The target was a Streptococcus bacteriocin of the lactococcin 972 family, possibly just one domain of it. The site was a patch of strands and neighbouring loops rich in aromatic side chains, and the binder was a nanobody (VHH).

Target sequence: MAVWVDGGQWNYGVGWSGNFGYSDYLHSTRSHTATVKDGNKFSKDRAEAEAWARASIFKFPPTGMEYFYGF

Starting nanobody: QVQLVESGGGLVQPGGSLRLSCAASGFTLSDDWETWVRQAPGKGPEWIAVILSDGTTYRTDSTKGRFTISRDNAKNTLYLQMTSLKPEDTALYYCAKAKGHDPDDFYRGPGTQVTVSS

Numbering runs sequentially along each chain, with no antibody scheme. Every structure and outcome here was computed, and none was checked at the bench.

At the start, the target's Trp16 sat among binder residues Val37, Pro45, Tyr94, Ala96, Phe106 and Arg108. The target loop from Phe60 to Thr63 lay against the binder's Trp47, Val50, Leu52 and Tyr58. Every swap was made in the binder, on the best design so far, called the reference.

## Trial 1: Tyr58Ser

Tyr58 in CDR2 rested against the target's Pro61. The prediction for serine here was unfavorable, and the swap was dropped. The variant could not be placed reliably on the target. Aromatic rings stack well on proline, and serine probably lacked the surface to substitute.

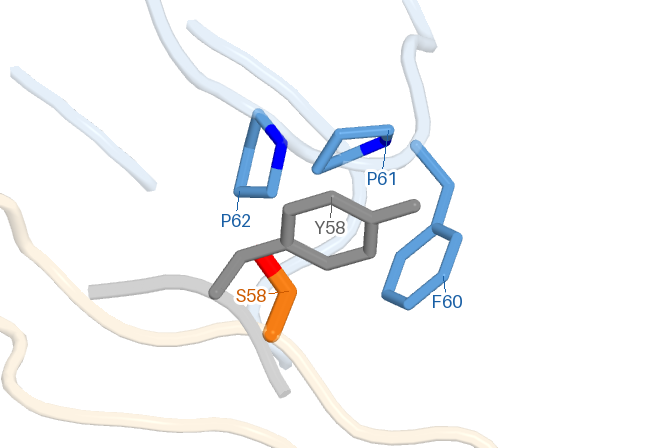
Tyr58Ser, with the old side chain in gray, the new one in orange and target residues Phe60, Pro61 and Pro62 in blue. These views use one predicted model apiece and draw its polar contacts as dashes; only those that persist from model to model count as bonds in the text.

## Trial 2: Thr35Val and Tyr58Asn

Thr35 in CDR1 hydrogen-bonded to the backbone of target Trp16 and touched Ser17, while binder Tyr58 met target Pro61. With both swaps present, the binder's hold was expected to loosen greatly, so the reference stayed. No dependable pose emerged. Valine has threonine's shape without its hydroxyl and cannot make that bond, but either swap could have caused the loss.

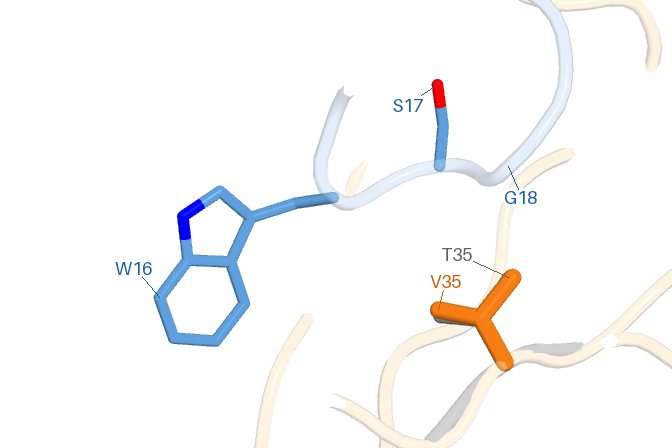
Thr35Val laid onto the earlier pose, beside target Trp16, Ser17 and Gly18.

## Trial 3: Phe106Pro

Phe106 in CDR3 leaned on the target's Trp16. Carrying proline there, the modelled complex appeared far less stable than the reference, and the swap was discarded. Its geometry was uncertain. Proline removes the aromatic ring and constrains the backbone, and either change might have disturbed the pocket around that tryptophan.

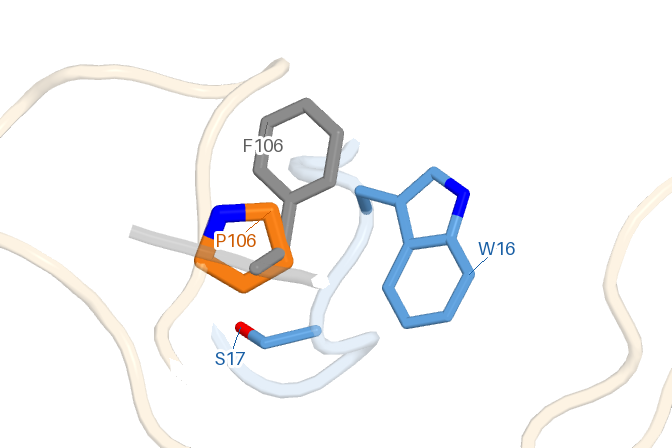
Phe106Pro beside target Trp16 and Ser17.

## Trial 4: Trp33Gln

Trp33 in CDR1 hydrogen-bonded to the target's Ser17 backbone and lay against its Asn19 and Phe60. Set against the reference, the glutamine variant had inferior predicted binding and was not kept. Glutamine retained the bond and the Phe60 contact but lost Asn19, suggesting that the broad ring supplied packing the bond could not replace.

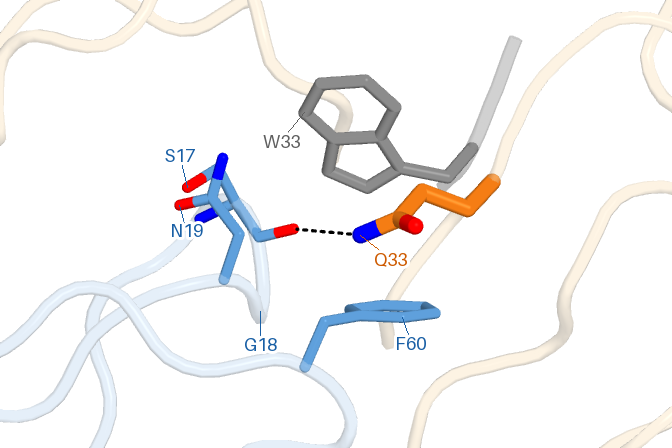
Trp33Gln with target Ser17, Gly18, Asn19 and Phe60.

## Trial 5: Leu52Val and Phe106Met

Leu52 in CDR2 touched target Phe60, and binder Phe106 touched target Trp16. Compared with the reference, the pair was predicted to reduce affinity sharply and was dropped. The binding mode was unresolved. Valine's shorter reach and methionine's lack of a flat ring were both plausible causes.

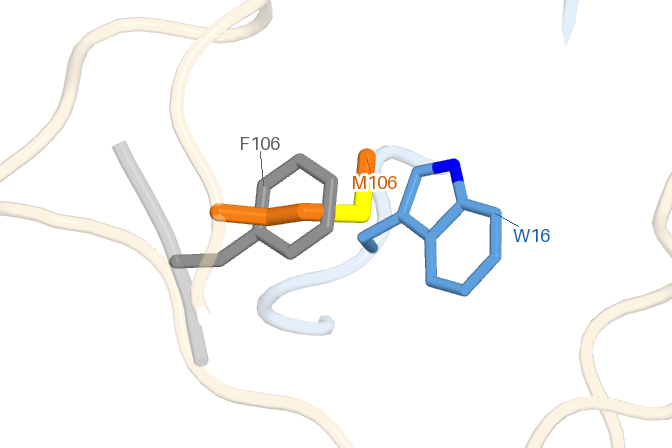
Phe106Met next to target Trp16.

## Trial 6: Ala96Glu

Ala96 in CDR3 sat against the target's Trp16. Glutamate was computed to be highly unfavorable, so alanine remained. There was no trustworthy pose to inspect, but a long, charged side chain would probably be hard to bury in that largely hydrophobic cluster.

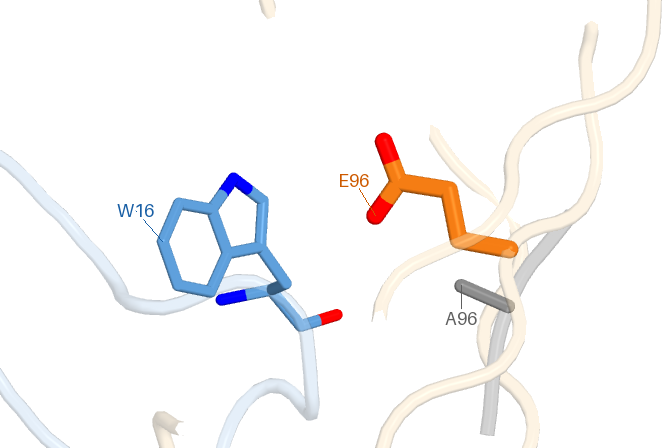
Ala96Glu next to target Trp16.

## Trial 7: Tyr58Asn

This swap replaced the binder ring lying on target Pro61, with no accompanying change. With asparagine present, the hold on the target was expected to loosen greatly, and the reference stood. The variant found no convincing placement. This swap alone was therefore enough for a loss like that in trial 2, leaving the effect of Thr35Val unknown.

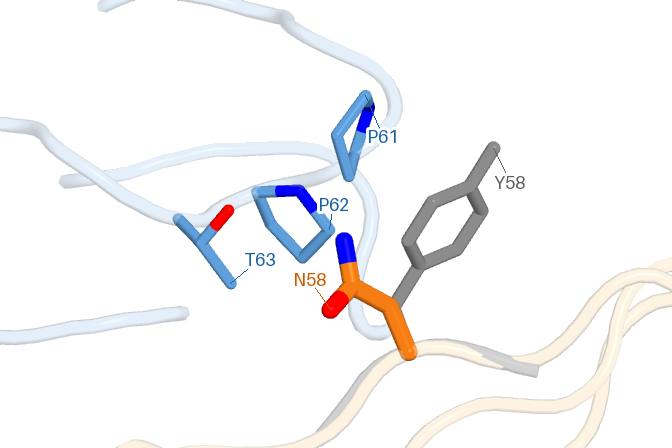
Tyr58Asn laid onto the earlier pose, near target Pro61, Pro62 and Thr63.

## Trial 8: Tyr58Leu

Leucine offered an aliphatic replacement for the same tyrosine against target Pro61. The computed complex appeared much less stable than the reference, so tyrosine stayed. The pose was again doubtful. Hydrophobicity alone seemed insufficient here, although the contacts did not explain why serine had cost less than leucine or asparagine.

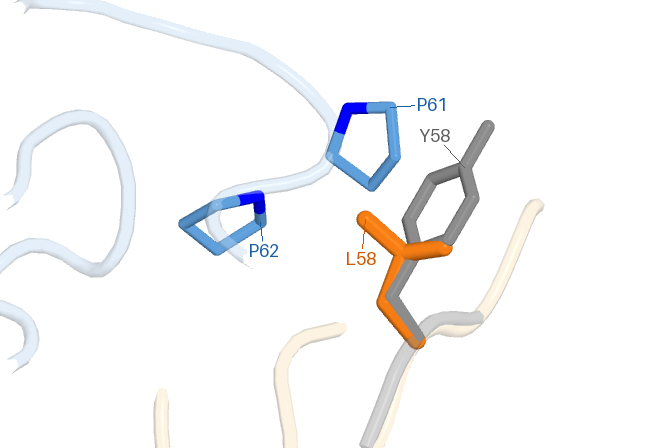
Tyr58Leu laid onto the earlier pose, near target Pro61 and Pro62.

## Trial 9: Trp33Pro

Binder Trp33 spanned the target's Asn19 and Phe60 and bonded to its Ser17 backbone. Beside the reference, the proline variant's predicted binding was inferior, and it was set aside. Proline made no lasting contact with the target, presumably because its compact side chain could neither reach across nor donate a hydrogen bond.

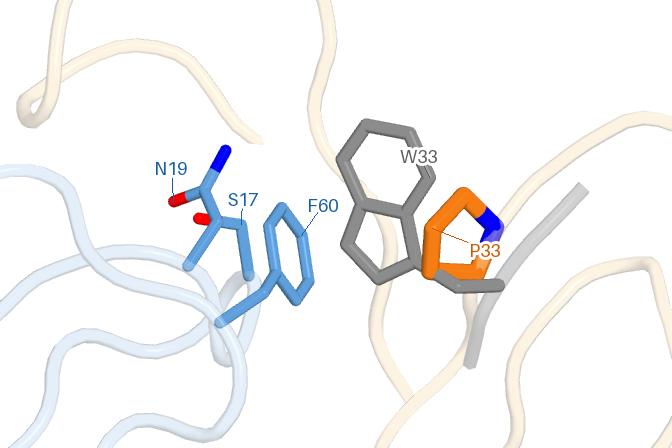
Trp33Pro with target Ser17, Asn19 and Phe60.

## Trial 10: Trp33His, Arg59His and Ala98Gly

Binder Trp33 engaged target Ser17, Asn19 and Phe60. Arg59 in CDR2 only grazed target Thr63, as Ala98 in CDR3 did target Ser17. Together, the swaps were predicted to enhance affinity, and this design became the reference.

Histidine kept tryptophan's backbone hydrogen bond and packing with a smaller aromatic ring, while the other two positions remained marginal. The unchanged contacts did not explain the gain, and no single swap could be credited.

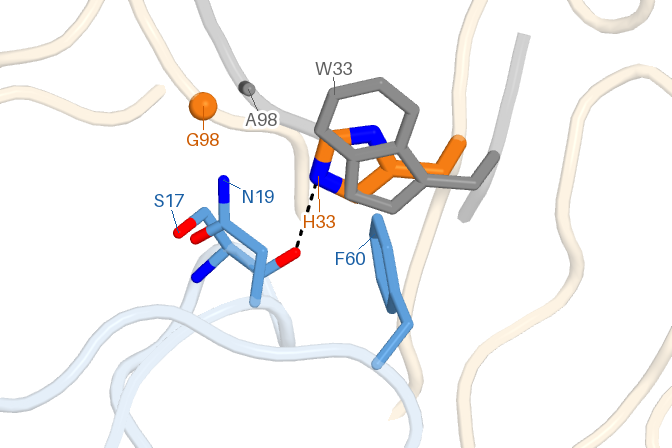
Trp33His and Ala98Gly with target Ser17, Asn19 and Phe60.

## Trial 11: Thr35Glu, Asp104Asn and Phe106Met

Binder Thr35 bonded to the backbone of target Trp16, a residue that binder Phe106 also touched. Asp104 in CDR3 formed a salt bridge with target Arg54. The predicted effect was strongly unfavorable, and none of the swaps was kept. With no reliable pose, crowding by glutamate, the neutralized aspartate and the missing ring all remained possible reasons.

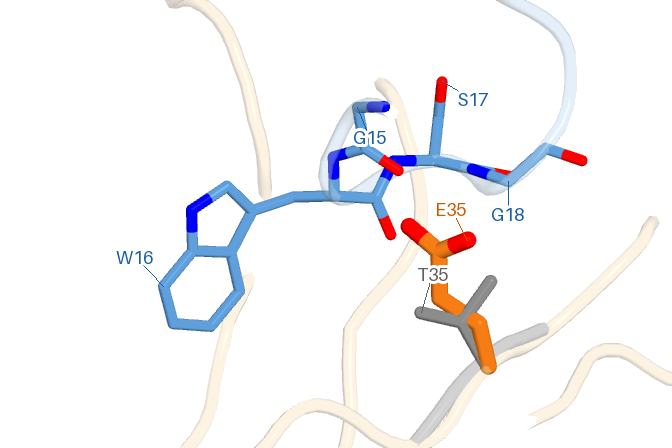
Thr35Glu laid onto the earlier pose, beside target Gly15, Trp16, Ser17 and Gly18.

## Trial 12: His33Leu

Binder His33 bonded to the target's Ser17 backbone and contacted its Asn19 and Phe60. With leucine in its place, the hold was expected to loosen, so the reference was unchanged. Leucine merely brushed Ser17. Having neither a flat ring nor a hydrogen-bonding group, it probably fitted this partly polar spot less well.

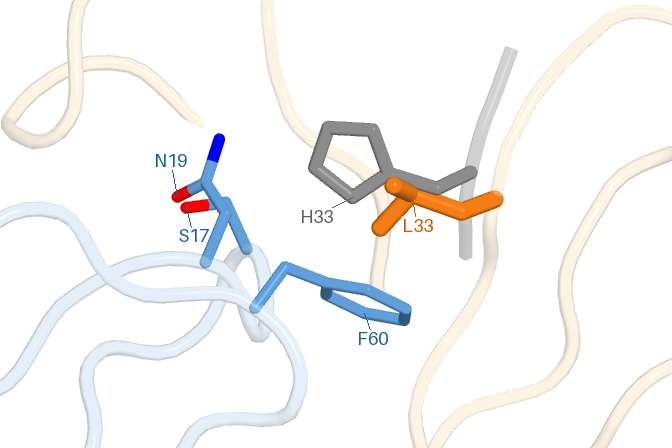
His33Leu with target Ser17, Asn19 and Phe60.

## Trial 13: Thr35Asn, Ala96Val and Pro103Val

Binder Thr35 and Ala96 both engaged target Trp16, while Pro103 in CDR3 lay on target Phe20 and Phe58. Carrying these swaps, the modelled complex appeared less stable than the reference, and they were dropped.

Both valines kept their predecessors' contacts. Asn35, however, bonded to the backbone of target Ser17 instead of Trp16, and binder His33 lost its own bond to Ser17. That rearrangement may have been the cost, though it was not isolated.

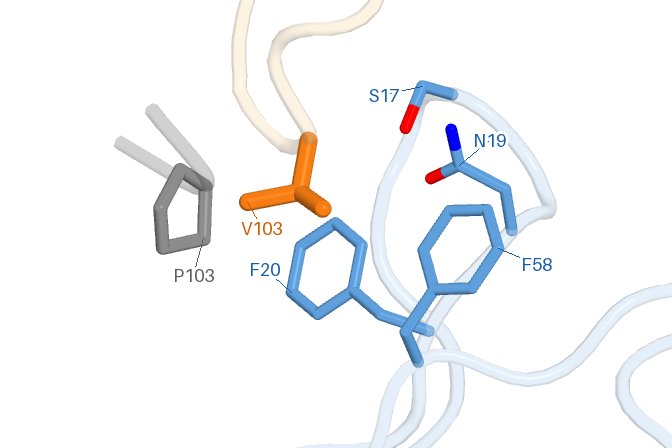
Pro103Val with target Ser17, Asn19, Phe20 and Phe58.

## Trial 14: His33Pro, Pro103Lys and Phe106Tyr

In the binder, His33 met target Ser17, Asn19 and Phe60, Pro103 met target Phe20 and Phe58, and Phe106 met target Trp16. Against the reference, the variant's computed binding was far inferior, and it was discarded. Its placement was uncertain. Proline at 33 had already fared poorly and may have contributed, while the lysine and tyrosine could not be judged separately.

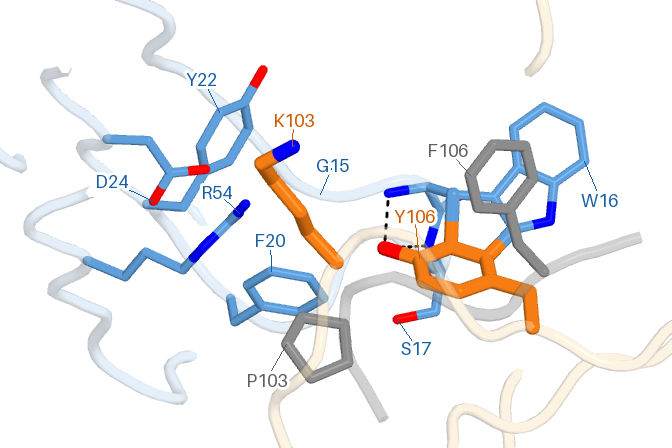
Pro103Lys and Phe106Tyr with target residues including Trp16, Phe20, Tyr22, Asp24 and Arg54.

## Trial 15: Gly100Glu

Gly100 in CDR3 had no persistent contact with the target. The swap was predicted to reduce affinity greatly, so glycine stayed.

Glutamate touched target Gly15, Trp16 and Phe20 and bonded to the Trp16 backbone, but the binder shifted. Its Trp47 picked up target Gly18 and its His101 reached target Phe20, while its Pro103 left Phe20 and its Pro45 lost a backbone hydrogen bond with target Met1. The new contacts apparently did not repay the disturbance.

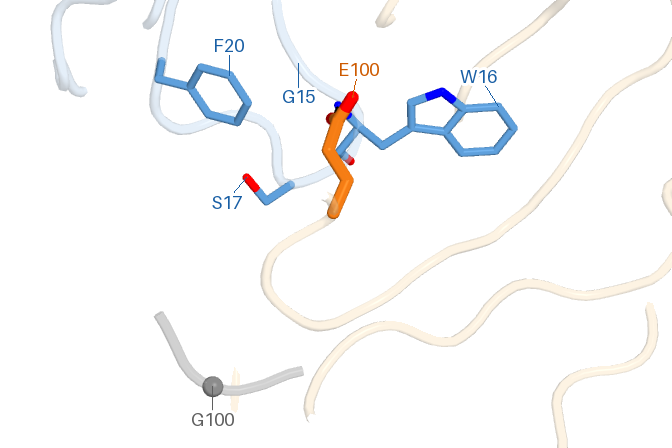
Gly100Glu, with the old binder laid onto the new pose, near target Gly15, Trp16, Ser17 and Phe20.

## Trial 16: His33Pro and Gly98Pro

Binder His33 engaged target Ser17, Asn19 and Phe60, and binder Gly98 just skimmed that serine. The prediction for the two prolines was very unfavorable, and neither was retained. No clear binding mode emerged. Losing the histidine ring, stiffening CDR3 at a flexible glycine, or both could have been responsible.

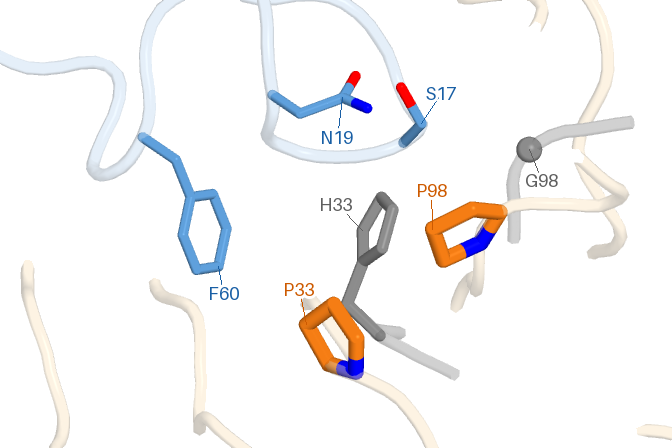
His33Pro and Gly98Pro with target Ser17, Asn19 and Phe60.

## Trial 17: His33Leu and Pro103Arg

Binder His33 bridged target Ser17, Asn19 and Phe60, while binder Pro103 rested on target Phe20 and Phe58. With both swaps present, the hold was expected to tighten, and this design became the reference.

Leu33 touched only target Phe60. Arg103 lay along target Phe20 and Tyr22 and formed a salt bridge with Asp24, although it also approached the target's positively charged Arg54. Since His33Leu alone had been a loss, the gain pointed to arginine, whose packing and charge pairing probably outweighed that repulsion.

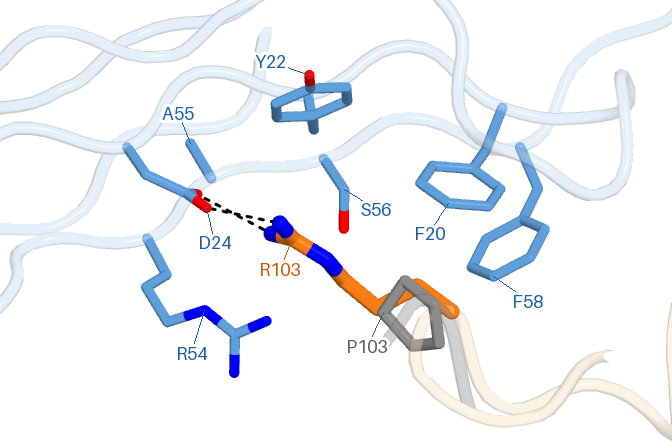
Pro103Arg with target residues including Phe20, Tyr22, Asp24, Arg54 and Phe58.

## Trial 18: Leu33Phe

Binder Leu33 reached just the target's Phe60. Carrying phenylalanine, the modelled complex appeared more stable than the reference and replaced it. The ring covered target Ser17, Asn19 and Phe60, and binder Tyr58 gained contact with target Pro62. Phenylalanine has no side-chain hydrogen bond donor, so broad aromatic packing was the likely benefit.

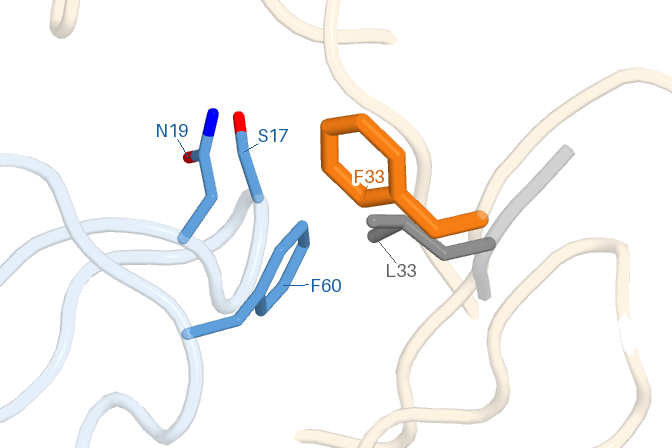
Leu33Phe with target Ser17, Asn19 and Phe60.

## Trial 19: Thr35Ser and Tyr58Arg

Binder Thr35 bonded to the target's Trp16 backbone and touched its Ser17, while binder Tyr58 now covered target Phe60, Pro61 and Pro62. Set against the reference, the variant had far inferior predicted binding and was dropped.

Serine kept the bond but lost target Ser17, and arginine kept the prolines but lost target Phe60. Binder Ala96 gained contact with target Trp16, while binder Pro45 lost its backbone bond to target Met1. Thinner packing at the swapped positions may have mattered, but neither swap was tried alone.

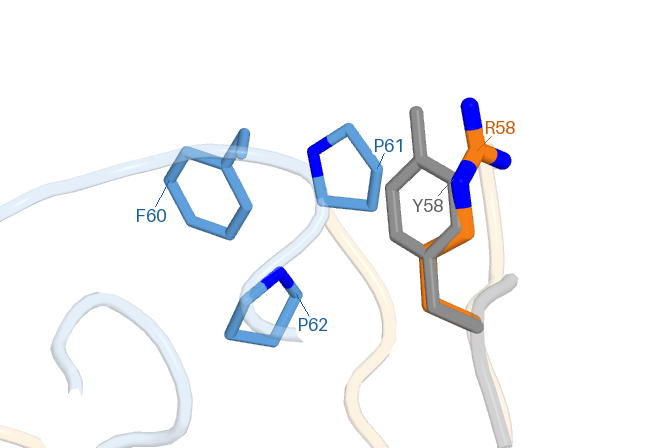
Tyr58Arg with target Phe60, Pro61 and Pro62.

## The final design and what the predictions favor

The best design came from trial 18 and differed from the start by Trp33Phe, Arg59His, Ala98Gly and Pro103Arg. Its predicted binding was far better than the start's. Its interface was modelled with confidence and included a hydrogen bond from binder Arg103 to the target's Ala55 backbone.

Final nanobody: QVQLVESGGGLVQPGGSLRLSCAASGFTLSDDFETWVRQAPGKGPEWIAVILSDGTTYHTDSTKGRFTISRDNAKNTLYLQMTSLKPEDTALYYCAKGKGHDRDDFYRGPGTQVTVSS

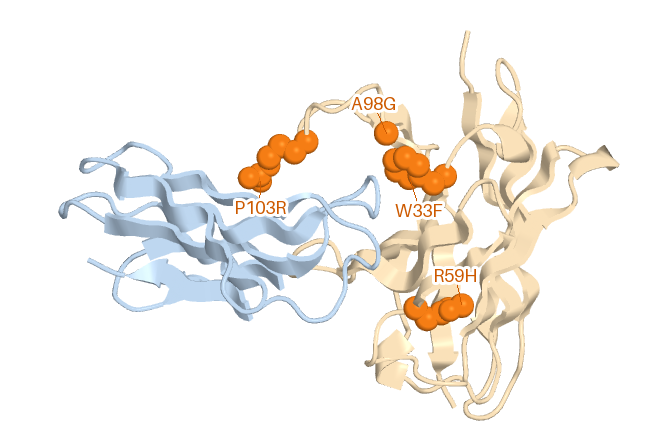
The whole final complex, with the target in pale blue, the binder in pale orange and side chains that differ from the start as orange spheres.

The predictions favor enclosing the target's Trp16 with the binder's Val37, Pro45, Tyr94, Phe106 and Arg108, with Thr35 bonding to its backbone. Along the target's Phe60 to Thr63 loop, they favor the hydrophobic surface of binder Trp47, Val50, Leu52 and especially Tyr58, where every replacement tried alone lost ground. Binder position 33 does best with an aromatic ring spanning target Asn19 and Phe60. Arginine suits binder position 103, where it reaches target Asp24, while the neighbouring Asp104 pairs with target Arg54.

In the binder, the predictions argue against proline at 33 or 106, glutamate at 96 or 100, and extra contacts bought by shifting the whole pose.